Designing a nanobody against a halobacterial IclR-ED domain-containing protein

The target is an IclR-ED domain-containing protein from Halobacteria.

Target sequence: MAAGDDIPIGNHTYMHWTSLGKAILAHLSSARRSEIIDQHGLPRGTKRTLTNRNELEDELELIRQQGYATDDEEHLRGVRGVAVPIFDSDQNVVSSIGITGPRTRFQSSYVSKMLKTLEYAKNEIEVQSQYYR

Starting nanobody, numbered sequentially like the target: QVQLVESGGGLVQAGGSLRLSCGASGTFGNPNRMGWYRQASGKQRELVASINDEDKTHYADSVKGRFTISRDNAKNTVYLQMNSLKPEDTAVYYCKALEKSDDGRSSYWGQGTQVTVSS

A model of the two together, with the target as the first chain:
């Protein structure tokens, strides 16, 4: 998911709904996050969606400290996800990569294995982008 | 309704130790994460440490190696062991709990306990 993308109206996903979106939001400036939230709001997708700005900011701080985001049925009931941010050489977030699937598969040990895979992919992407820019 | 009550704050000299406790009144179903935040005068509240329902922990860089978050065997109490305290650790410390269920999510905060570290 690219850092500059807005989710269009219709059959859509909002950034606060997903691990991919939250991984990007966590590393945007406070001003940029406010612009996105002012433009789109924090609509509810499920009963687990973060719809309060302060609760979202608390989650984003945890994401910054742990280095990854999770989606615990916040977009779709029965679906979980995990994602990591991708940075450019100036340490600006530019995108994210992640994995989603059924909650029954996304137990803690599986999430840990997927995080290792995602961290390898992140390093490959970030090295290649620095090589050409 | 769950209420969180912090204890263990106080005044301590730099280099000293304190242990904060957070107990819950009422019954959690299954708290997914508990944590400690702090807010120094004139600053934004920051996450200090958290522990999830599988005992995975995370710490702010400023406290890593000095603070340890843990849970009671009964899992109704969370602790923050604070060693090698510095004046910049002076803040009000808040306990937070996050509970997720099939019917949604709820977060709960304590009232806070003051920690003051003198030089």
């Amino acid at each position: 998911m690219a850092a500059g993308d807005d989710i269009p109206i219709g059959n859509h996903t909002y950034m606060h709904w997903t691990s991919l979106g939250k991984a990007i939001l966590a590393h945007l400036s406070s001003a940029r996050r406010s612009e996105i939230i002012d433009q789109h709001g924090l609509p509810r997708g499920t009963k687990r969606t973060l719809t309060n700005r302060n609760e979202l900011e608390d989650e984003l701080e945890l994401i910054r400290q742990q280095g990854y985001a999770t989606d615990d049925e916040e977009h779709l009931r029965g679906v979980r996800g995990v994602a990591v941010p991708i940075f450019d050489s100036d340490q600006n977030v530019v995108s994210s990569i992640g994995i989603t699937g059924p909650r029954t598969r996304f137990q803690s040990s599986y999430v840990s294995k997927m995080l290792k895979t995602l961290e390898y992919a992140k390093n490959e992407i970030e090295v290649q982008s620095q090589y050409y820019r | 309704q769950v209420q969180l009550v912090e204890s263990g704050g106080g005044l301590v000299q730099a280099g000293g130790s304190l242990r904060l406790s957070c107990g819950a009144s009422g019954t959690f179903g299954n708290p997914n994460r508990m944590g400690w935040y702090r807010q120094a005068s004139g600053k934004q509240r920051e996450l200090v440490a958290s522990i999830n329902d599988e005992d995975k922990t995370h710490y702010a860089d400023s406290v890593k190696g000095r603070f340890t978050i843990s849970r009671d065997n009964a899992k109704n109490t969370v602790y923050l062991q604070m060693n090698s305290l510095k004046p910049e650790d002076t803040a009000v410390y808040y306990c937070k709990a996050l509970e997720k269920s099939d019917d949604g999510r709820s977060s709960y905060w304590g009232q806070g306990t003051q920690v003051t570290v003198s030089s």

All structures and binding effects described here are computed predictions, not measurements.

Q: Real talk, are the nanobody replacements Asn52→Asp in CDR2 and Lys100→Leu in CDR3 bad news for binding?

A: No, good news: predicted binding rises sharply. Lys100 forms a salt bridge with target Asp72, whereas leucine rests against both Asp72 and target Arg48. A nonpolar side chain may suit this spot because it repels neither charge. Position 52 has no lasting contact either way, but its share of the gain cannot be separated. Elsewhere, binder His58 gains contacts with target Leu62 and Gln65, while binder Arg105 loses its salt bridge to target Glu59. This candidate becomes the running best.

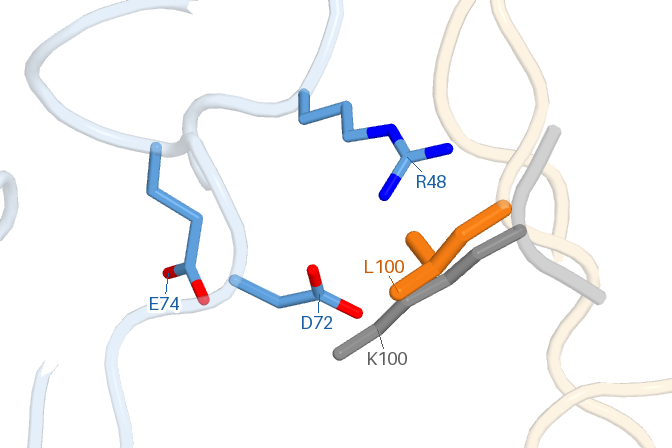
Lys100→Leu near target Arg48, Asp72 and Glu74, with the old side chain gray, the new one orange and target residues blue. Only one of the repeated predictions is pictured each time, with dashes for its possible hydrogen bonds; the text counts only contacts that most of the models share.

Q: Can you tell me, please, whether binding gets worse or better with His58→Ser in CDR2?

A: Better, most likely. Histidine lies against Leu62, Gln65 and Gln66 on a target helix and hydrogen-bonds to Gln65. Serine gives up Leu62 but keeps the rest, so a smaller polar group may make the same bond with less crowding. Ser58 joins the running best.

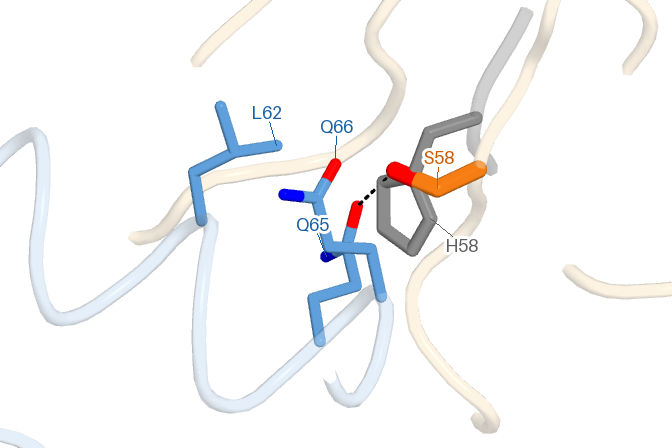
His58→Ser beside target Leu62, Gln65 and Gln66.

Q: Does Asp102→Glu in CDR3 confer improved recognition of the target?

A: No, predicted recognition is about the same. Aspartate only grazes target Lys47, Arg48 and Arg103, while the longer glutamate forms a salt bridge with Arg103. The cost of shedding water and fixing flexible side chains may cancel that attraction. Asp102 stays.

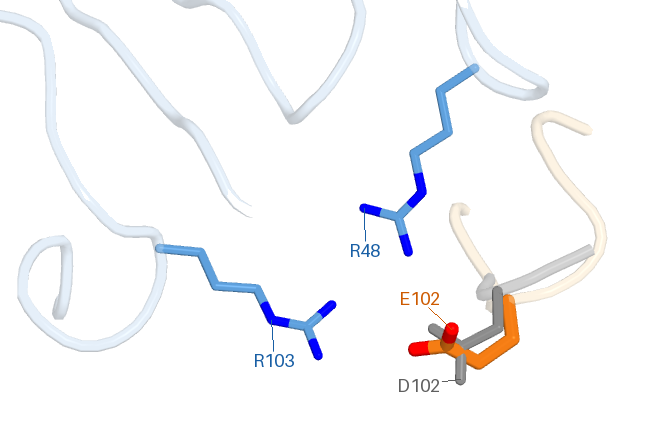
Asp102→Glu with target Arg48 and Arg103.

Q: Is Tyr59→Phe in CDR2 bad news for binding?

A: No, the prediction is neutral news. Both residues hydrogen-bond to target Gln65 through their backbone, which does not require tyrosine's hydroxyl. The running best keeps Tyr59.

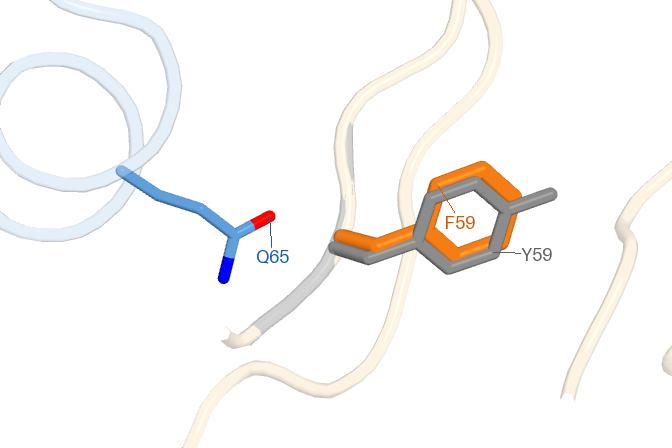
Tyr59→Phe beside target Gln65.

Q: Does binding get worse or better with Tyr59→Thr?

A: Most likely neither. Threonine loses the backbone hydrogen bond and only brushes target Gln65, suggesting that neither that bond nor the ring is essential. The running best stands.

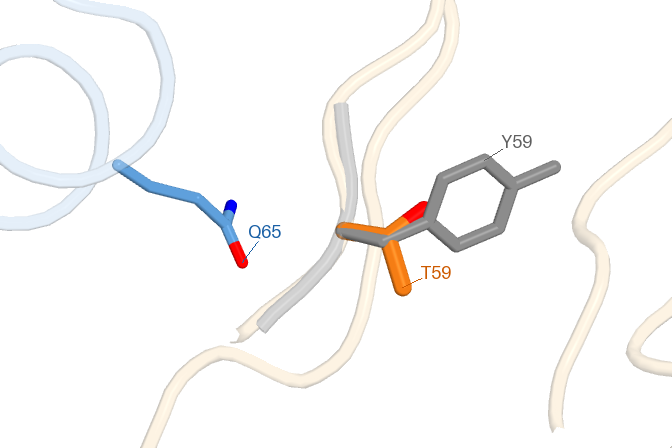
Tyr59→Thr with target Gln65.

Q: Do Arg33→Phe in CDR1 and Tyr59→Ser together improve recognition?

A: No, predicted recognition worsens greatly. In the running best, Arg33 forms a salt bridge with target Glu59 and leans on target Leu62, while Tyr59 bonds to target Gln65. The candidate cannot be placed reliably on the target, so its contacts are unknown. Phenylalanine cannot supply the salt bridge, a plausible cause, though neither replacement is tested alone. Both are dropped.

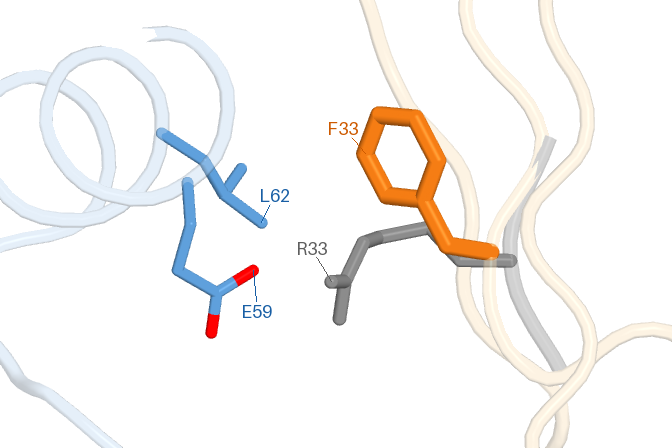
Arg33→Phe near target Glu59 and Leu62, with the candidate laid onto the earlier design's pose.

Q: Real talk, is Lys56→Tyr in CDR2 bad news for binding?

A: Yes, predicted binding suffers badly. Both side chains sit against target Tyr68, so the contacts do not explain the fall. Perhaps the site prefers a positive charge or a flexible chain to a rigid ring. Lys56 stays.

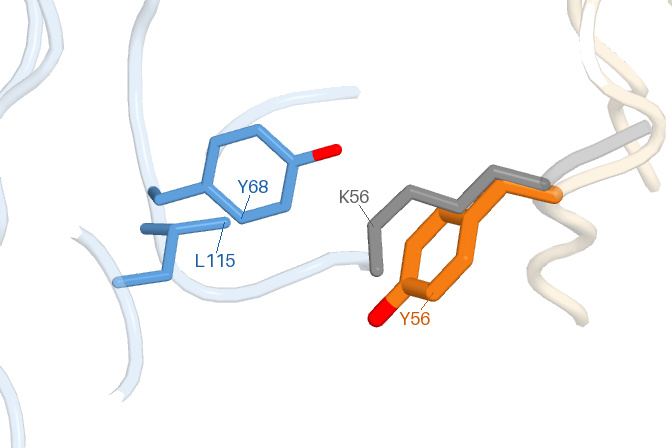
Lys56→Tyr with target Tyr68 and Leu115.

Q: Can you tell me whether binding gets worse or better with Tyr59→Ile?

A: Most likely neither. Isoleucine hardly reaches target Gln65, and the backbone bonds to that residue from binder positions 59 and 47 disappear. Binder Ala60 makes one instead, which may compensate. The running best is unchanged.

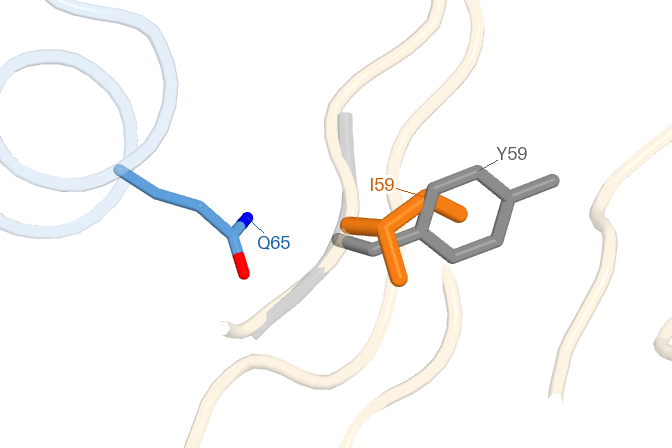
Tyr59→Ile near target Gln65.

Q: Does Lys56→Asp with Tyr59→Gln confer improved recognition?

A: No, modelled recognition is far worse. Position 56 trades contact with target Tyr68 for a hydrogen bond to target Ser108, and position 59 loses its bond to target Gln65. Binder Arg33 also loses its salt bridge to target Glu59, and binder Ser58 lets go of Gln65. Given the tolerance of position 59 so far, the charge reversal is the likelier cause, though unproven. Neither replacement is kept.

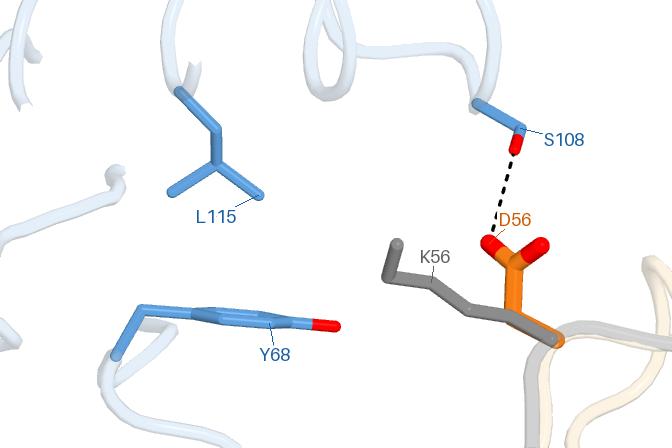
Lys56→Asp with target Tyr68, Ser108 and Leu115.

Q: Are Gly104→Phe and Ser107→Asp, both in CDR3, bad news for binding?

A: Yes, predicted binding falls steeply. Gly104 skims target Lys47 and Arg48, whereas phenylalanine meets target Thr70, Asp72, Arg80, Phe106 and Val111, with the nanobody in a different pose. Ser107 hydrogen-bonds to target Glu55, but aspartate finds no stable partner. Lost glycine flexibility or repulsion between the acids could be responsible. The running best stands.

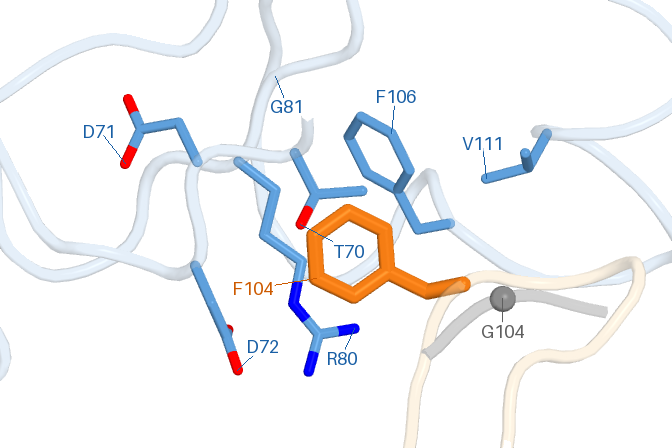
Gly104→Phe among target Thr70, Asp72, Arg80, Phe106 and Val111, with the old binder laid onto the new pose.

Q: Is binding worse or better with Lys56→Ile plus Ser101→Gln in CDR3?

A: Much worse, most likely. Isoleucine loses touch with target Tyr68, and binder Ser58 no longer nestles against target Gln65 and Gln66. Position 101 keeps its backbone hydrogen bond to target Arg48. That points toward the shorter, uncharged residue at 56, without clearing the glutamine. Both are set aside.

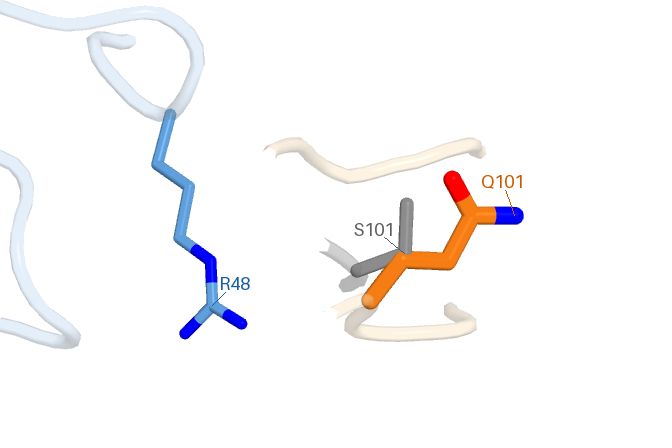
Ser101→Gln beside target Arg48.

Q: Does Tyr59→Val confer improved recognition of the target?

A: No, computed recognition is essentially unaffected. The backbone bond to target Gln65 fades to a glancing contact, as with the other beta-branched residues, threonine and isoleucine. Tyr59 remains.

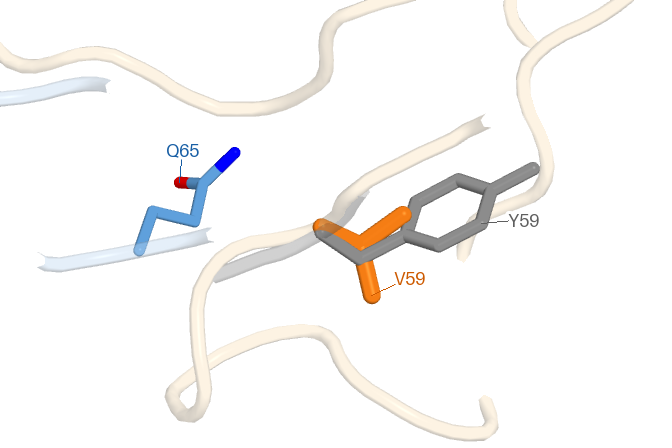
Tyr59→Val with target Gln65.

Q: Real talk, is Leu100→Tyr bad news for binding?

A: Yes, predicted binding suffers. In this comparison leucine touches target Asp72, while tyrosine also reaches target Arg48, and binder Arg105 settles against Arg48 too. Added contact does not explain a loss, though the larger ring may fit less comfortably. Leu100 stays.

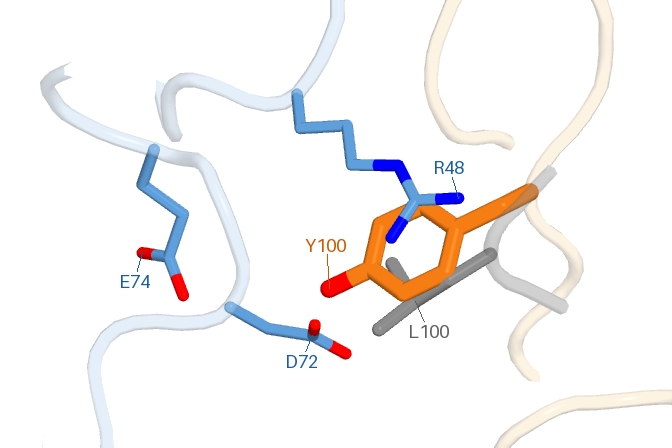
Leu100→Tyr near target Arg48, Asp72 and Glu74.

Q: Can you tell me, please, whether binding gets worse or better with Tyr59→His?

A: Most likely neither. Histidine scarcely meets target Gln65, whose hydrogen bonds shift from the binder's backbone at 47 and 59 to that at 58 and 60. The glutamine seems able to swap partners at little cost. The running best holds.

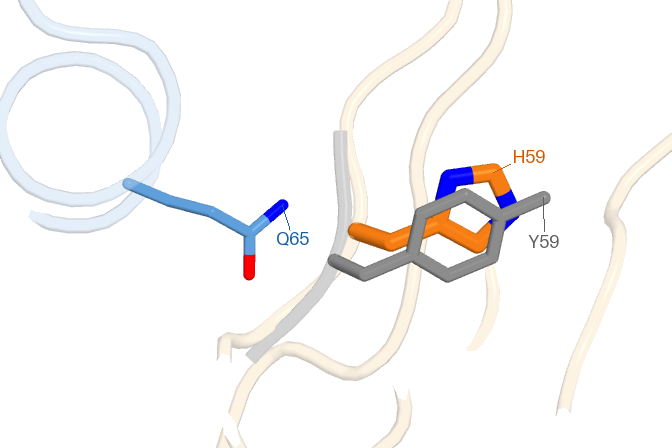
Tyr59→His beside target Gln65.

Q: Do Leu100→Asp and Ser107→Tyr together improve recognition?

A: No, predicted recognition worsens. Aspartate gains a salt bridge with target Arg48 but puts a negative charge close to target Asp72, where leucine rests without repulsion. Tyrosine lies against target Glu55 in place of serine's hydrogen bond. Binder Ser58 loses target Gln66, and binder Arg105 leaves target Leu50 and leans on target Glu74. Either replacement could contribute, and neither is kept.

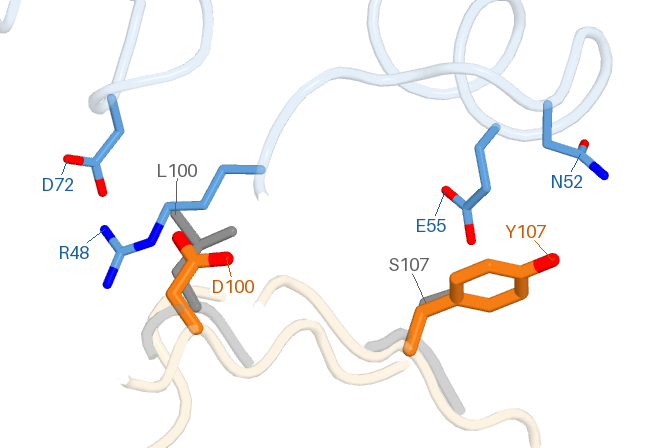
Leu100→Asp and Ser107→Tyr with target Arg48, Asn52, Glu55 and Asp72.

Q: Is Lys56→Arg bad news for binding?

A: No, good news: predicted binding rises. Lysine simply rests against target Tyr68, whereas arginine hydrogen-bonds to it and reaches target Val111. Binder Ala60 also gains a backbone bond to target Gln65. Arginine keeps the positive charge missing from tyrosine, aspartate and isoleucine, and its longer reach and broad guanidinium group plausibly account for the gain. Arg56 joins the running best.

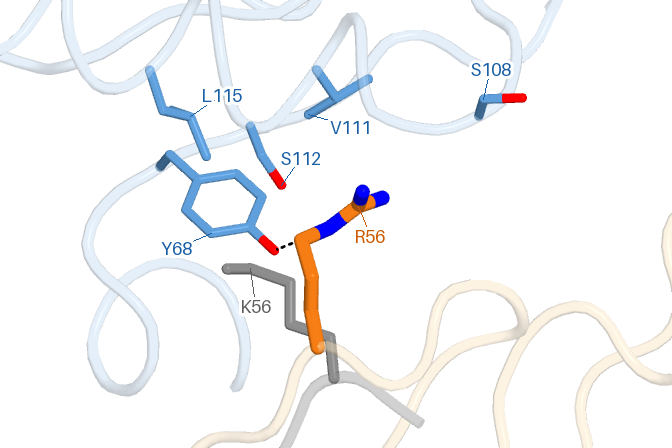
Lys56→Arg among target Tyr68, Ser108, Val111, Ser112 and Leu115.

The best design overall carries Asn52→Asp, Lys56→Arg, His58→Ser and Lys100→Leu. It is predicted to bind far better than the starting nanobody, and its interface is modelled with confidence.

Final sequence: QVQLVESGGGLVQAGGSLRLSCGASGTFGNPNRMGWYRQASGKQRELVASIDDEDRTSYADSVKGRFTISRDNAKNTVYLQMNSLKPEDTAVYYCKALELSDDGRSSYWGQGTQVTVSS

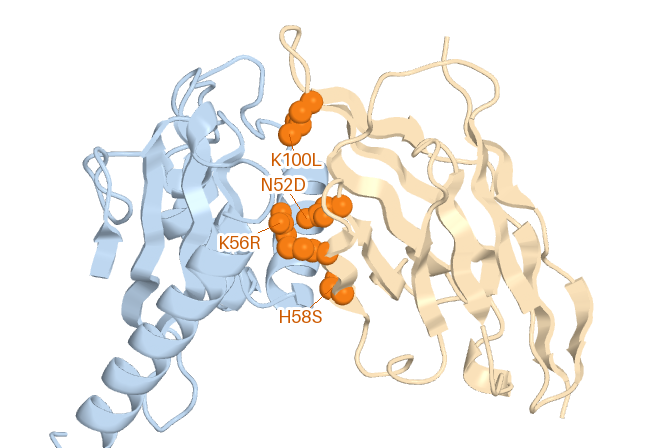
The whole final complex, with the target pale blue, the binder pale orange and side chains that differ from the start as orange spheres.

What, then, does this target want from a binder? Along the target helix bearing Asp58 to Gln66, the predictions favor positive side chains facing the acids: binder Arg33 pairs with target Glu59, and binder Lys96 with target Asp58. Framework Leu47 covers target Glu61, Leu62 and Gln65, and a small, polar serine at binder position 58 is preferred to histidine beside the glutamines. Facing target Tyr68 and Val111, binder position 56 does best with a long, positive side chain, arginine ahead of lysine.

In CDR3, the predictions favor a medium-sized nonpolar residue, leucine, at position 100 against target Arg48 and Asp72. The favored design also keeps the Ser101 backbone bond to target Arg48, pairs Asp102 with target Arg77, and uses Arg105 to engage target Arg48, Leu50 and Glu74. Binder position 59 accepts varied side chains without benefit, and 102 accepts either acid.

The predictions argue against tyrosine at binder positions 56 and 100. More tentatively, since these come only in pairs, they discourage aspartate or isoleucine at 56, an acid at 100, and the replacements tried at binder Arg33, Gly104 and Ser107. An extra contact or salt bridge is not, by itself, a reason to expect tighter binding.